Editing a minibinder against 3-hydroxybutyryl-CoA dehydrogenase

The target is 3-hydroxybutyryl-CoA dehydrogenase from Chitinophaga.

Target sequence: MQILITGDLLRWEELRNSKDFEGHQVFTAPEPTDLSVDLVIDLSLDEHPERAAVYAAYPQVPVLACLVKITAAELQQYTAGSSIDHIYGCNLLPGFISMPTLEIAANPEALMQQLGWIYESITPTIGMVTPRVICMIINEAYFTAEEGTASREDIDISMKLGTNYPMGPFEWSRKIGIRHVYEVLQAVYLGTGNERYKVCSLLQQEYEAQK

Starting binder: MIFDIIKFDSSDFLDYLEWILDAMLKAYKKVVEEAKGNDDKFLKAAAYILKRLIKKLKEEIKELRDDDDDDD

Here is the predicted structure of the unmutated complex.
């Protein structure tokens, strides 16, 4: 296949090192300007939902898109009623791309057979499955650190030892980026109204200090 | 383990949360048992964090089950 990688190209290095592109021709561009391709991978569509209108004009070109912070229903508002059935929401956040299984809020079986990638199909939900759970664990680690129960370093050691987790919650937060952790939690909190997703004050302070 | 999400085989978010809750309960039980008679600060911190996560997961599972009759 001819494959366009677009959006947040800072994520491209993680993607190219984590997924097999052998037998495909891969092109990169920060924005989708030439859709004479077989597949688009948009690494940041949930941060630039206006790009959905571009993709809606090319219904024959499938799109694998990072769509964690907004839902497909929210994305639909940007297309003036045009179909987006060919846009498949995925978890393509930094730090998650290196996981062996791609999380997809759809089931594009034929496309995934052509790529040869391991994937799991989920029901569409705000924050998807893995980002929602990992960010909730990180948020709880921030509450624990804020309360003074343990240092961040000790929390990471503790969680790795107690849960056989390959990475502690603060190590994971640094791989994802605090901006993404905050924005996922906030999107889930606003989308569900559930207080358990309300961002820890310490986490929010770090997010604001990096703006 | 709870971070080995590639082994879950359900697309339903409620089923995933229940699978994660079961994994956390097993981890918590193991950590508390190993911490008995042991002043290991890391085991105590892990038990504290797991207990709080288990509580939050149980609350979400309960709310999702209560909301099934209305809508998702």
């Amino acid at each position: 296949m001819q494959i366009l990688i677009t959006g947040d190209l800072l994520r491209w290095e993680e993607l190219r090192n984590s997924k097999d592109f052998e037998g495909h021709q891969v092109f990169t561009a920060p924005e989708p300007t030439d859709l004479s391709v077989d597949l688009v991978i948009d690494l940041s569509l949930d941060e630039h939902p206006e790009r959905a209108a571009v993709y809606a004009a090319y219904p024959q070109v499938p799109v694998l898109a990072c769509l964690v912070k907004i839902t497909a229903a929210e994305l639909q508002q940007y297309t003036a009623g045009s179909s987006i059935d060919h846009i498949y929401g995925c978890n393509l956040l930094p730090g998650f791309i290196s996981m062996p299984t791609l999380e997809i809020a759809a089931n594009p079986e034929a496309l995934m057979q052509q790529l040869g990638w391991i994937y799991e199909s989920i029901t569409p939900t705000i924050g998807m499955v893995t980002p929602r759970v990992i960010c909730m664990i990180i948020n709880e680690a921030y509450f624990t650190a804020e309360e003074g129960t343990a240092s961040r370093e000790d929390i990471d050691i503790s969680m790795k030892l107690g849960t056989n987790y390959p990475m502690g919650p603060f190590e994971w937060s640094r791989k994802i980026g605090i901006r993404h952790v905050y924005e996922v939690l906030q999107a889930v909190y606003l989308g569900t109204g559930n207080e358990r997703y309300k961002v820890c004050s310490l986490l929010q302070q770090e997010y604001e200090a990096q703006k | 383990m709870i971070f080995d999400i590639i082994k879950f085989d359900s697309s339903d978010f409620l089923d995933y949360l229940e699978w994660i809750l079961d994994a956390m309960l097993k981890a918590y039980k193991k950590v508390v048992e190993e911490a008995k008679g042991n002043d290991d600060k890391f085991l105590k911190a892990a038990a504290y964090i797991l207990k709080r996560l288990i509580k939050k997961l149980k609350e979400e599972i309960k709310e999702l089950r209560d909301d099934d009759d209305d809508d998702d």

All structures and binding outcomes here are a model's predictions, not measurements.

Round 1. In the binder's first helix, Val31 grazes target Gly162. In its second, Glu60 forms a salt bridge with target Arg132 and a hydrogen bond with target Tyr197. What follows from changing valine 31 to glutamate and glutamate 60 to lysine?

Result: The variant ranks lower than the starting design, which remains the incumbent, or best so far. The model cannot place it reliably. Lysine may be repelled by target Arg132, though the two edits are not separated.

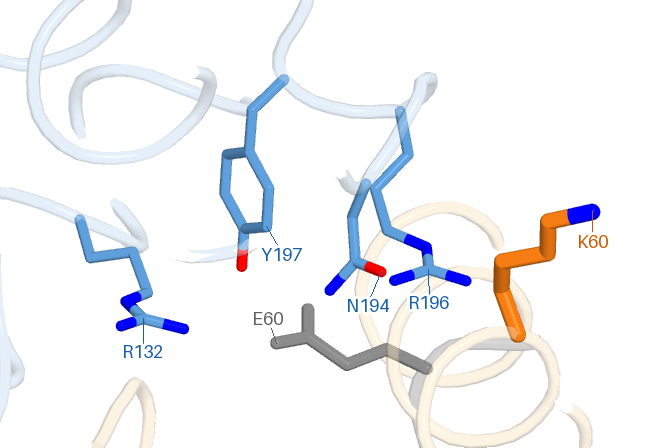
Binder glutamate 60 to lysine is overlaid on the earlier pose, with the old side chain gray, the new one orange, and target Arg132, Asn194, Arg196 and Tyr197 blue. Dashes in these pictures mark polar contacts in a single prediction; the text goes by what most predictions agree on, which may be fewer bonds.

Round 2. On the binder's second helix, Phe42 rests against target Asp154 and Ile157 and makes a backbone hydrogen bond to Ser158. Binder Lys56 pairs with target Glu140 and touches Arg196. How do phenylalanine 42 to methionine and lysine 56 to arginine fare together?

Result: Predicted binding is about the same, and neither edit is kept. Met42 touches target Asp154, Ile157 and Ser158 without the hydrogen bond, and Arg56 keeps lysine's partners. Binder Lys41 loses its salt bridge to target Asp154. Preserving a hydrophobic side chain and a positive charge probably limits the effect.

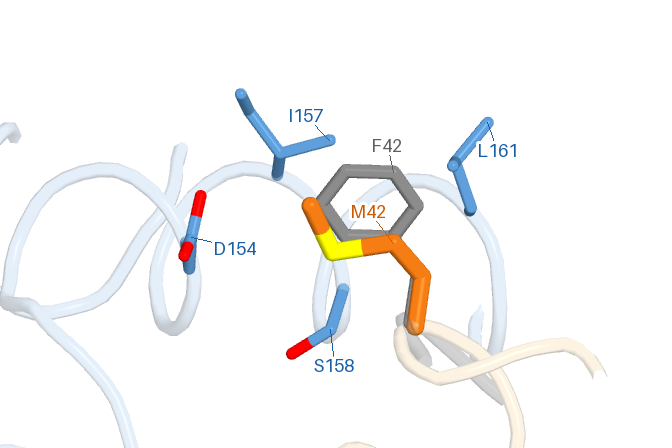
Binder phenylalanine 42 to methionine is shown with target Asp154, Ile157, Ser158 and Leu161.

Round 3. Binder Phe13, in the first helix, touches target Val129, while binder Leu53, in the second, lies against target Ile137 and Glu140. What happens with phenylalanine 13 to asparagine and leucine 53 to arginine?

Result: By the model, this variant is less likely to bind, so the incumbent stays. No dependable binding arrangement emerges. Burying a charge beside target Ile137 could be costly, but either edit may contribute.

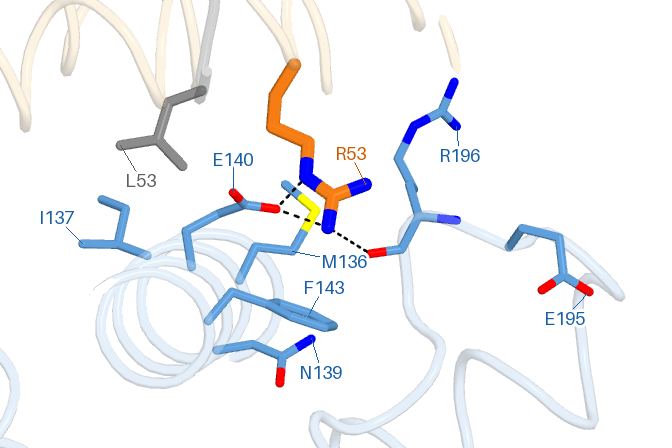
Binder leucine 53 to arginine appears among target residues including Met136, Ile137 and Glu140.

Round 4. In the binder's second helix, Leu50 touches target Thr163, and Arg52 forms salt bridges with target Glu140 and Glu147. What is the effect of leucine 50 to glutamate with arginine 52 to isoleucine?

Result: The pair is expected to reduce affinity and is dropped. The binder's placement becomes uncertain. Losing the positive partner of two glutamates is one plausible cause, and putting a charge at a packing position is another.

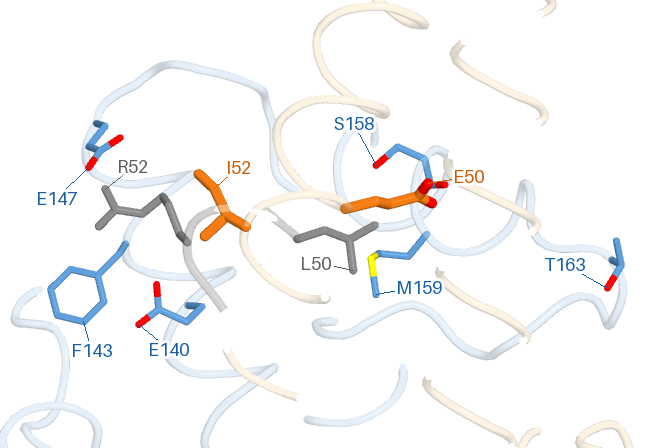
Binder leucine 50 to glutamate and arginine 52 to isoleucine appear with target residues including Glu140, Glu147 and Thr163.

Round 5. Binder Arg52 bridges target Glu140 and Glu147. What does arginine 52 to leucine do alone?

Result: The design is predicted to bind worse, and arginine stays. Again the model finds no convincing fit. Leucine cannot form salt bridges, which suggests that this acidic patch needs a positive partner.

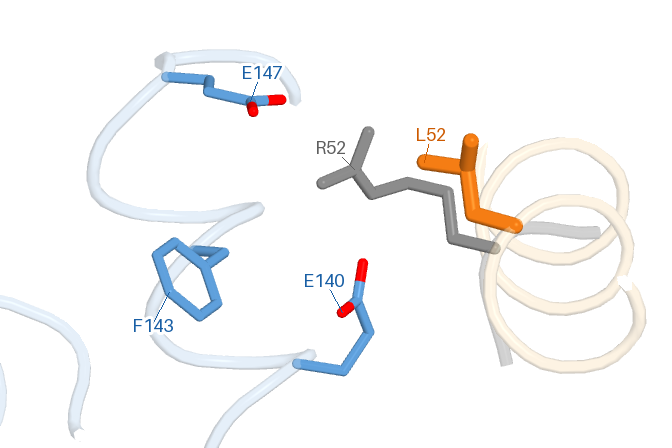
Binder arginine 52 to leucine is overlaid on the earlier pose beside target Glu140, Phe143 and Glu147.

Round 6. Binder Leu53 sits against target Ile137 and Glu140. How does leucine 53 to alanine compare with the incumbent?

Result: It ranks lower and is discarded. Its position on the target is unresolved. Alanine's lone methyl group probably leaves empty the space that leucine fills.

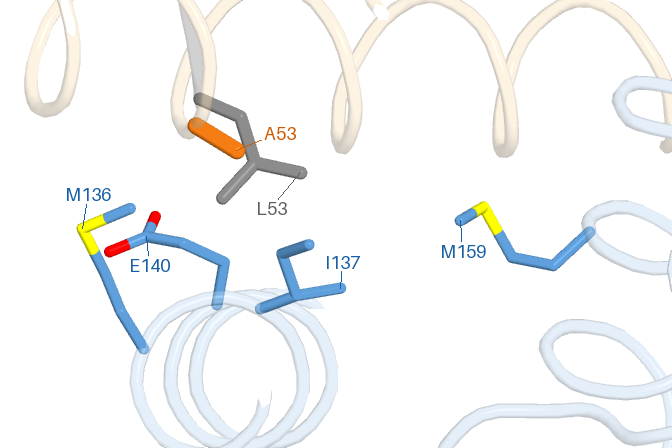
Binder leucine 53 to alanine is shown with target Met136, Ile137, Glu140 and Met159.

Round 7. Binder Phe13 makes a hydrophobic contact with target Val129. What comes of phenylalanine 13 to glutamate?

Result: Expected affinity hardly changes, so phenylalanine remains. Glu13 still touches target Val129 and adds a salt bridge to Arg132. Binder Ile2 and Ile20 also reach target Tyr165 and Val133, respectively. The new charge pair may offset the loss of the ring.

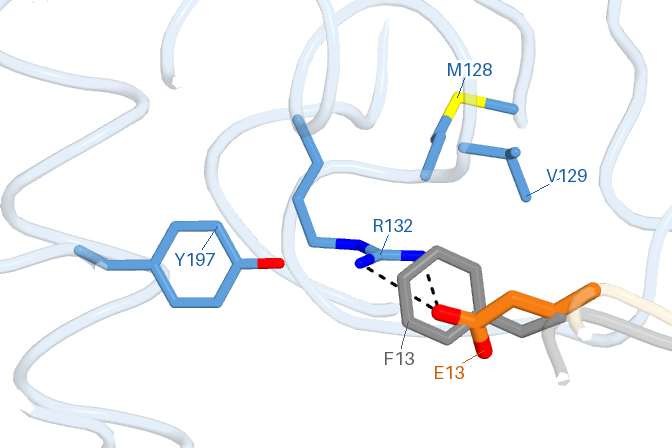
Binder phenylalanine 13 to glutamate appears beside target Met128, Val129, Arg132 and Tyr197.

Round 8. Binder Leu57, in the second helix, leans on target Met136. How does leucine 57 to phenylalanine fare?

Result: It is predicted to bind far better and becomes the incumbent. Phe57 reaches both Val133 and Met136 on the target, and binder Phe8 gains contact with target Ile122. The ring may cover this hydrophobic patch more fully, although contacts alone cannot establish the cause.

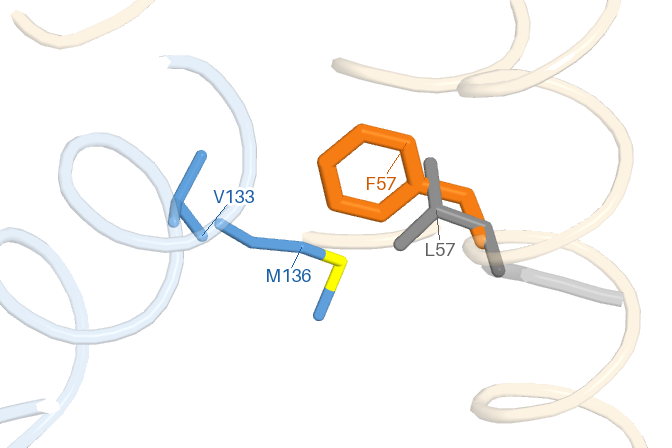
Binder leucine 57 to phenylalanine is shown with target Val133 and Met136.

Round 9. Binder Met1, in the opening loop, has no lasting target contact, while binder Phe57 spans target Val133 and Met136. What follows from methionine 1 to valine and phenylalanine 57 to valine?

Result: The variant ranks about level with the incumbent and is not adopted. Val1 finds no steady partner, Val57 only brushes target Met136, and binder Tyr16 gains target Thr130. Ring coverage therefore seems an incomplete account of the previous gain, and the contacts do not explain why this pair holds up.

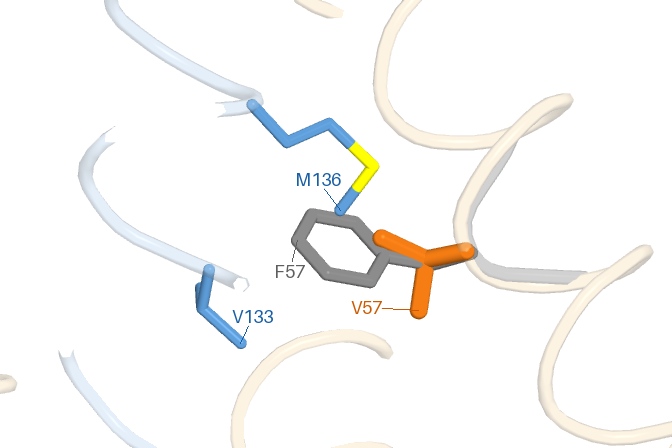
Binder phenylalanine 57 to valine is shown with target Val133 and Met136.

Round 10. Binder Ala46, in the second helix, sits against target Ser158. What does alanine 46 to leucine do?

Result: The edit is expected to reduce affinity, and alanine stays. Leu46 touches target Ser158, Met159 and Gly162, and some contacts form further along the helix. However, binder Met24 loses target Ile137, binder Val31 loses target Gly162, and binder Phe42 loses its backbone hydrogen bond. The added bulk may wedge these surfaces apart.

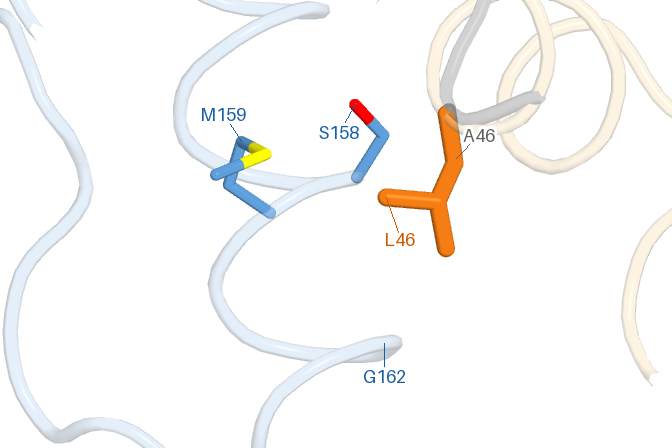
Binder alanine 46 to leucine appears beside target Ser158, Met159 and Gly162.

Round 11. Binder Leu53 still contacts target Ile137 and Glu140. What happens with leucine 53 to phenylalanine?

Result: The variant ranks far lower and is set aside. The binder shifts, with Phe53 leaving target Ile137 and touching Glu140, Ala141, Ile155, Met159 and Pro169. Binder Phe13 and Tyr16 both lose target Val129. Together with the alanine result, this suggests a site that fits leucine's size and shape closely.

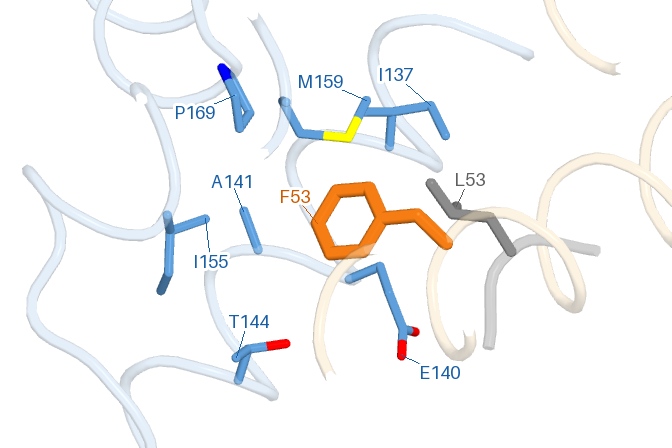
Binder leucine 53 to phenylalanine appears among target residues including Ile137, Glu140, Ile155 and Met159.

Round 12. In the incumbent, binder Phe42 touches target Asp154, Ile157, Ser158 and Leu161, with a backbone hydrogen bond to Ser158. What is the effect of phenylalanine 42 to tyrosine?

Result: The design is more likely to bind, by the model, and takes over as incumbent. Tyr42 keeps the same contacts, and binder Tyr16 gains target Thr130. A hydroxyl may suit this partly polar patch, but no new hydrogen bond accounts for the gain.

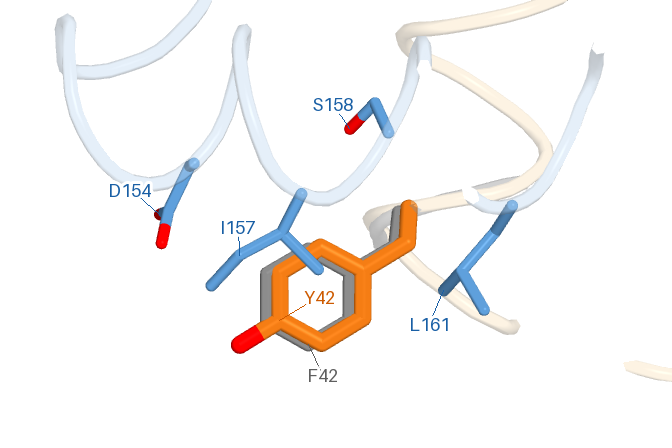
Binder phenylalanine 42 to tyrosine is shown with target Asp154, Ile157, Ser158 and Leu161.

Round 13. Binder Tyr16, in the first helix, lies on target Val129, Thr130 and Val133. Binder Ala45, in the second, just reaches target Ala150 and Ser158. How do tyrosine 16 to lysine and alanine 45 to isoleucine fare?

Result: Together they are expected to enhance affinity, and both enter the incumbent. Lys16 forms a salt bridge with target Glu120 and touches Ile122 and Val129, while Ile45 settles against target Ala150, Ile155 and Ser158. Binder Phe13 gains target Thr125, and binder Phe8 loses target Glu103, Glu120 and Ile122. The charge pair, the fuller packing or both could be responsible.

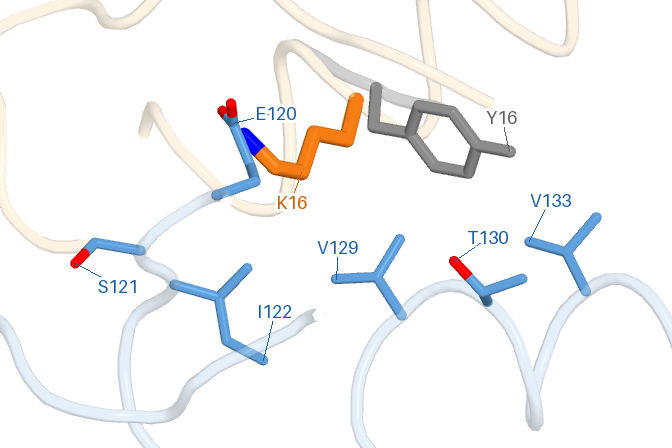
Binder tyrosine 16 to lysine appears with target residues including Glu120, Ile122 and Val129.

Round 14. Binder Ile49, in the second helix, contacts target Thr144, Ile155 and Met159. What comes of isoleucine 49 to valine?

Result: Predicted binding is similar, and isoleucine is retained. Val49 keeps target Thr144 and Met159 but loses Ile155, while binder Glu60 gains target Arg196. A shorter branched side chain apparently preserves enough packing.

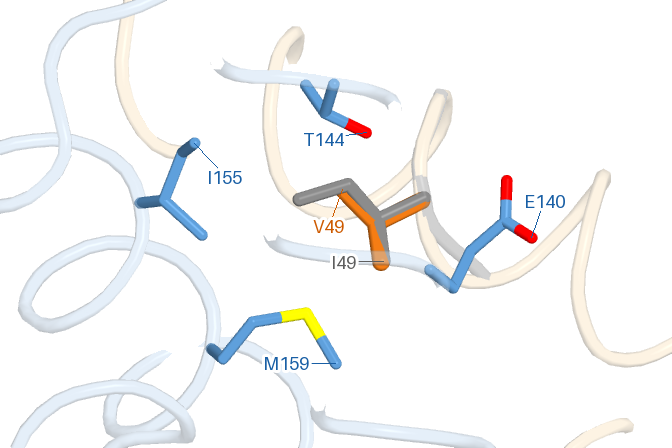
Binder isoleucine 49 to valine is shown with target Glu140, Thr144, Ile155 and Met159.

Round 15. Binder Ser10, in the first helix, has no consistent target contact. What does serine 10 to alanine do?

Result: The ranking is essentially unchanged, and the incumbent stands. Ala10 merely skims target Glu120, and binder Glu60 again gains target Arg196. Position 10 is probably too peripheral for so small an edit to matter.

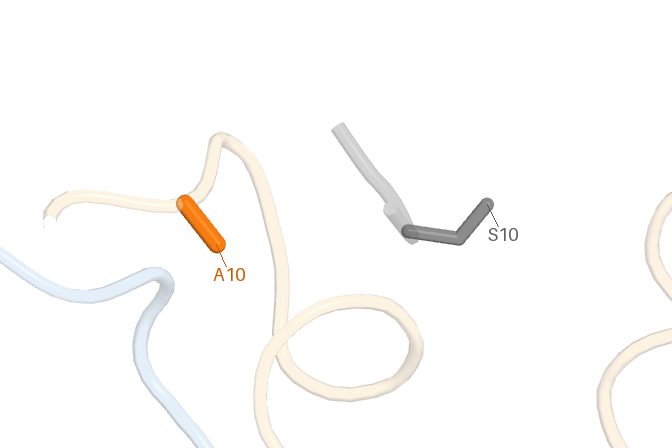
Binder serine 10 to alanine is shown with the old binder overlaid on the new pose and no target residue near enough to draw.

The best design overall ranks far higher than the start. It carries tyrosine 16 to lysine, phenylalanine 42 to tyrosine, alanine 45 to isoleucine and leucine 57 to phenylalanine.

Final binder: MIFDIIKFDSSDFLDKLEWILDAMLKAYKKVVEEAKGNDDKYLKIAAYILKRLIKKFKEEIKELRDDDDDDD

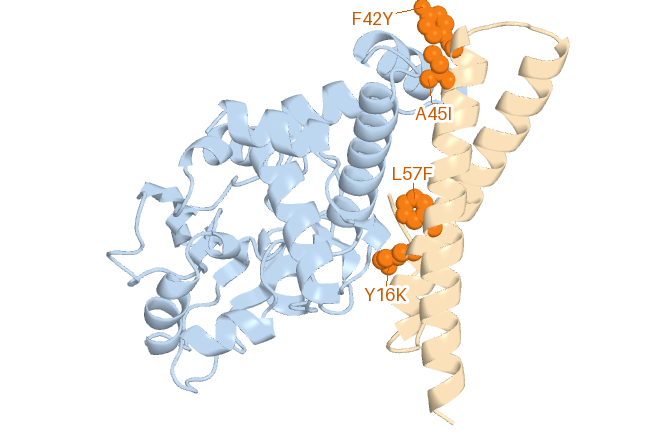
The final complex has the target pale blue, the binder pale orange and the changed side chains as orange spheres.

The predictions favor a binder whose second helix carries most of the interface. Its packing face suits tyrosine at 42, a small residue at 46, isoleucine or valine at 49, and leucine at 53 against target Ile137. At binder position 57, facing target Val133 and Met136, phenylalanine is strongly favored over leucine, though valine does about as well in a paired edit. Isoleucine at 45 and lysine at 16, the latter reaching target Glu120, are favored as a pair.

Around this face, the predictions favor complementary charges: binder Arg52 for target Glu140 and Glu147, lysine or arginine at binder position 56 for target Glu140, and probably binder Glu60 for target Arg132. They argue against removing the charge at binder position 52, enlarging 46 to leucine, or shrinking or enlarging 53, even when a bigger side chain touches more of the target.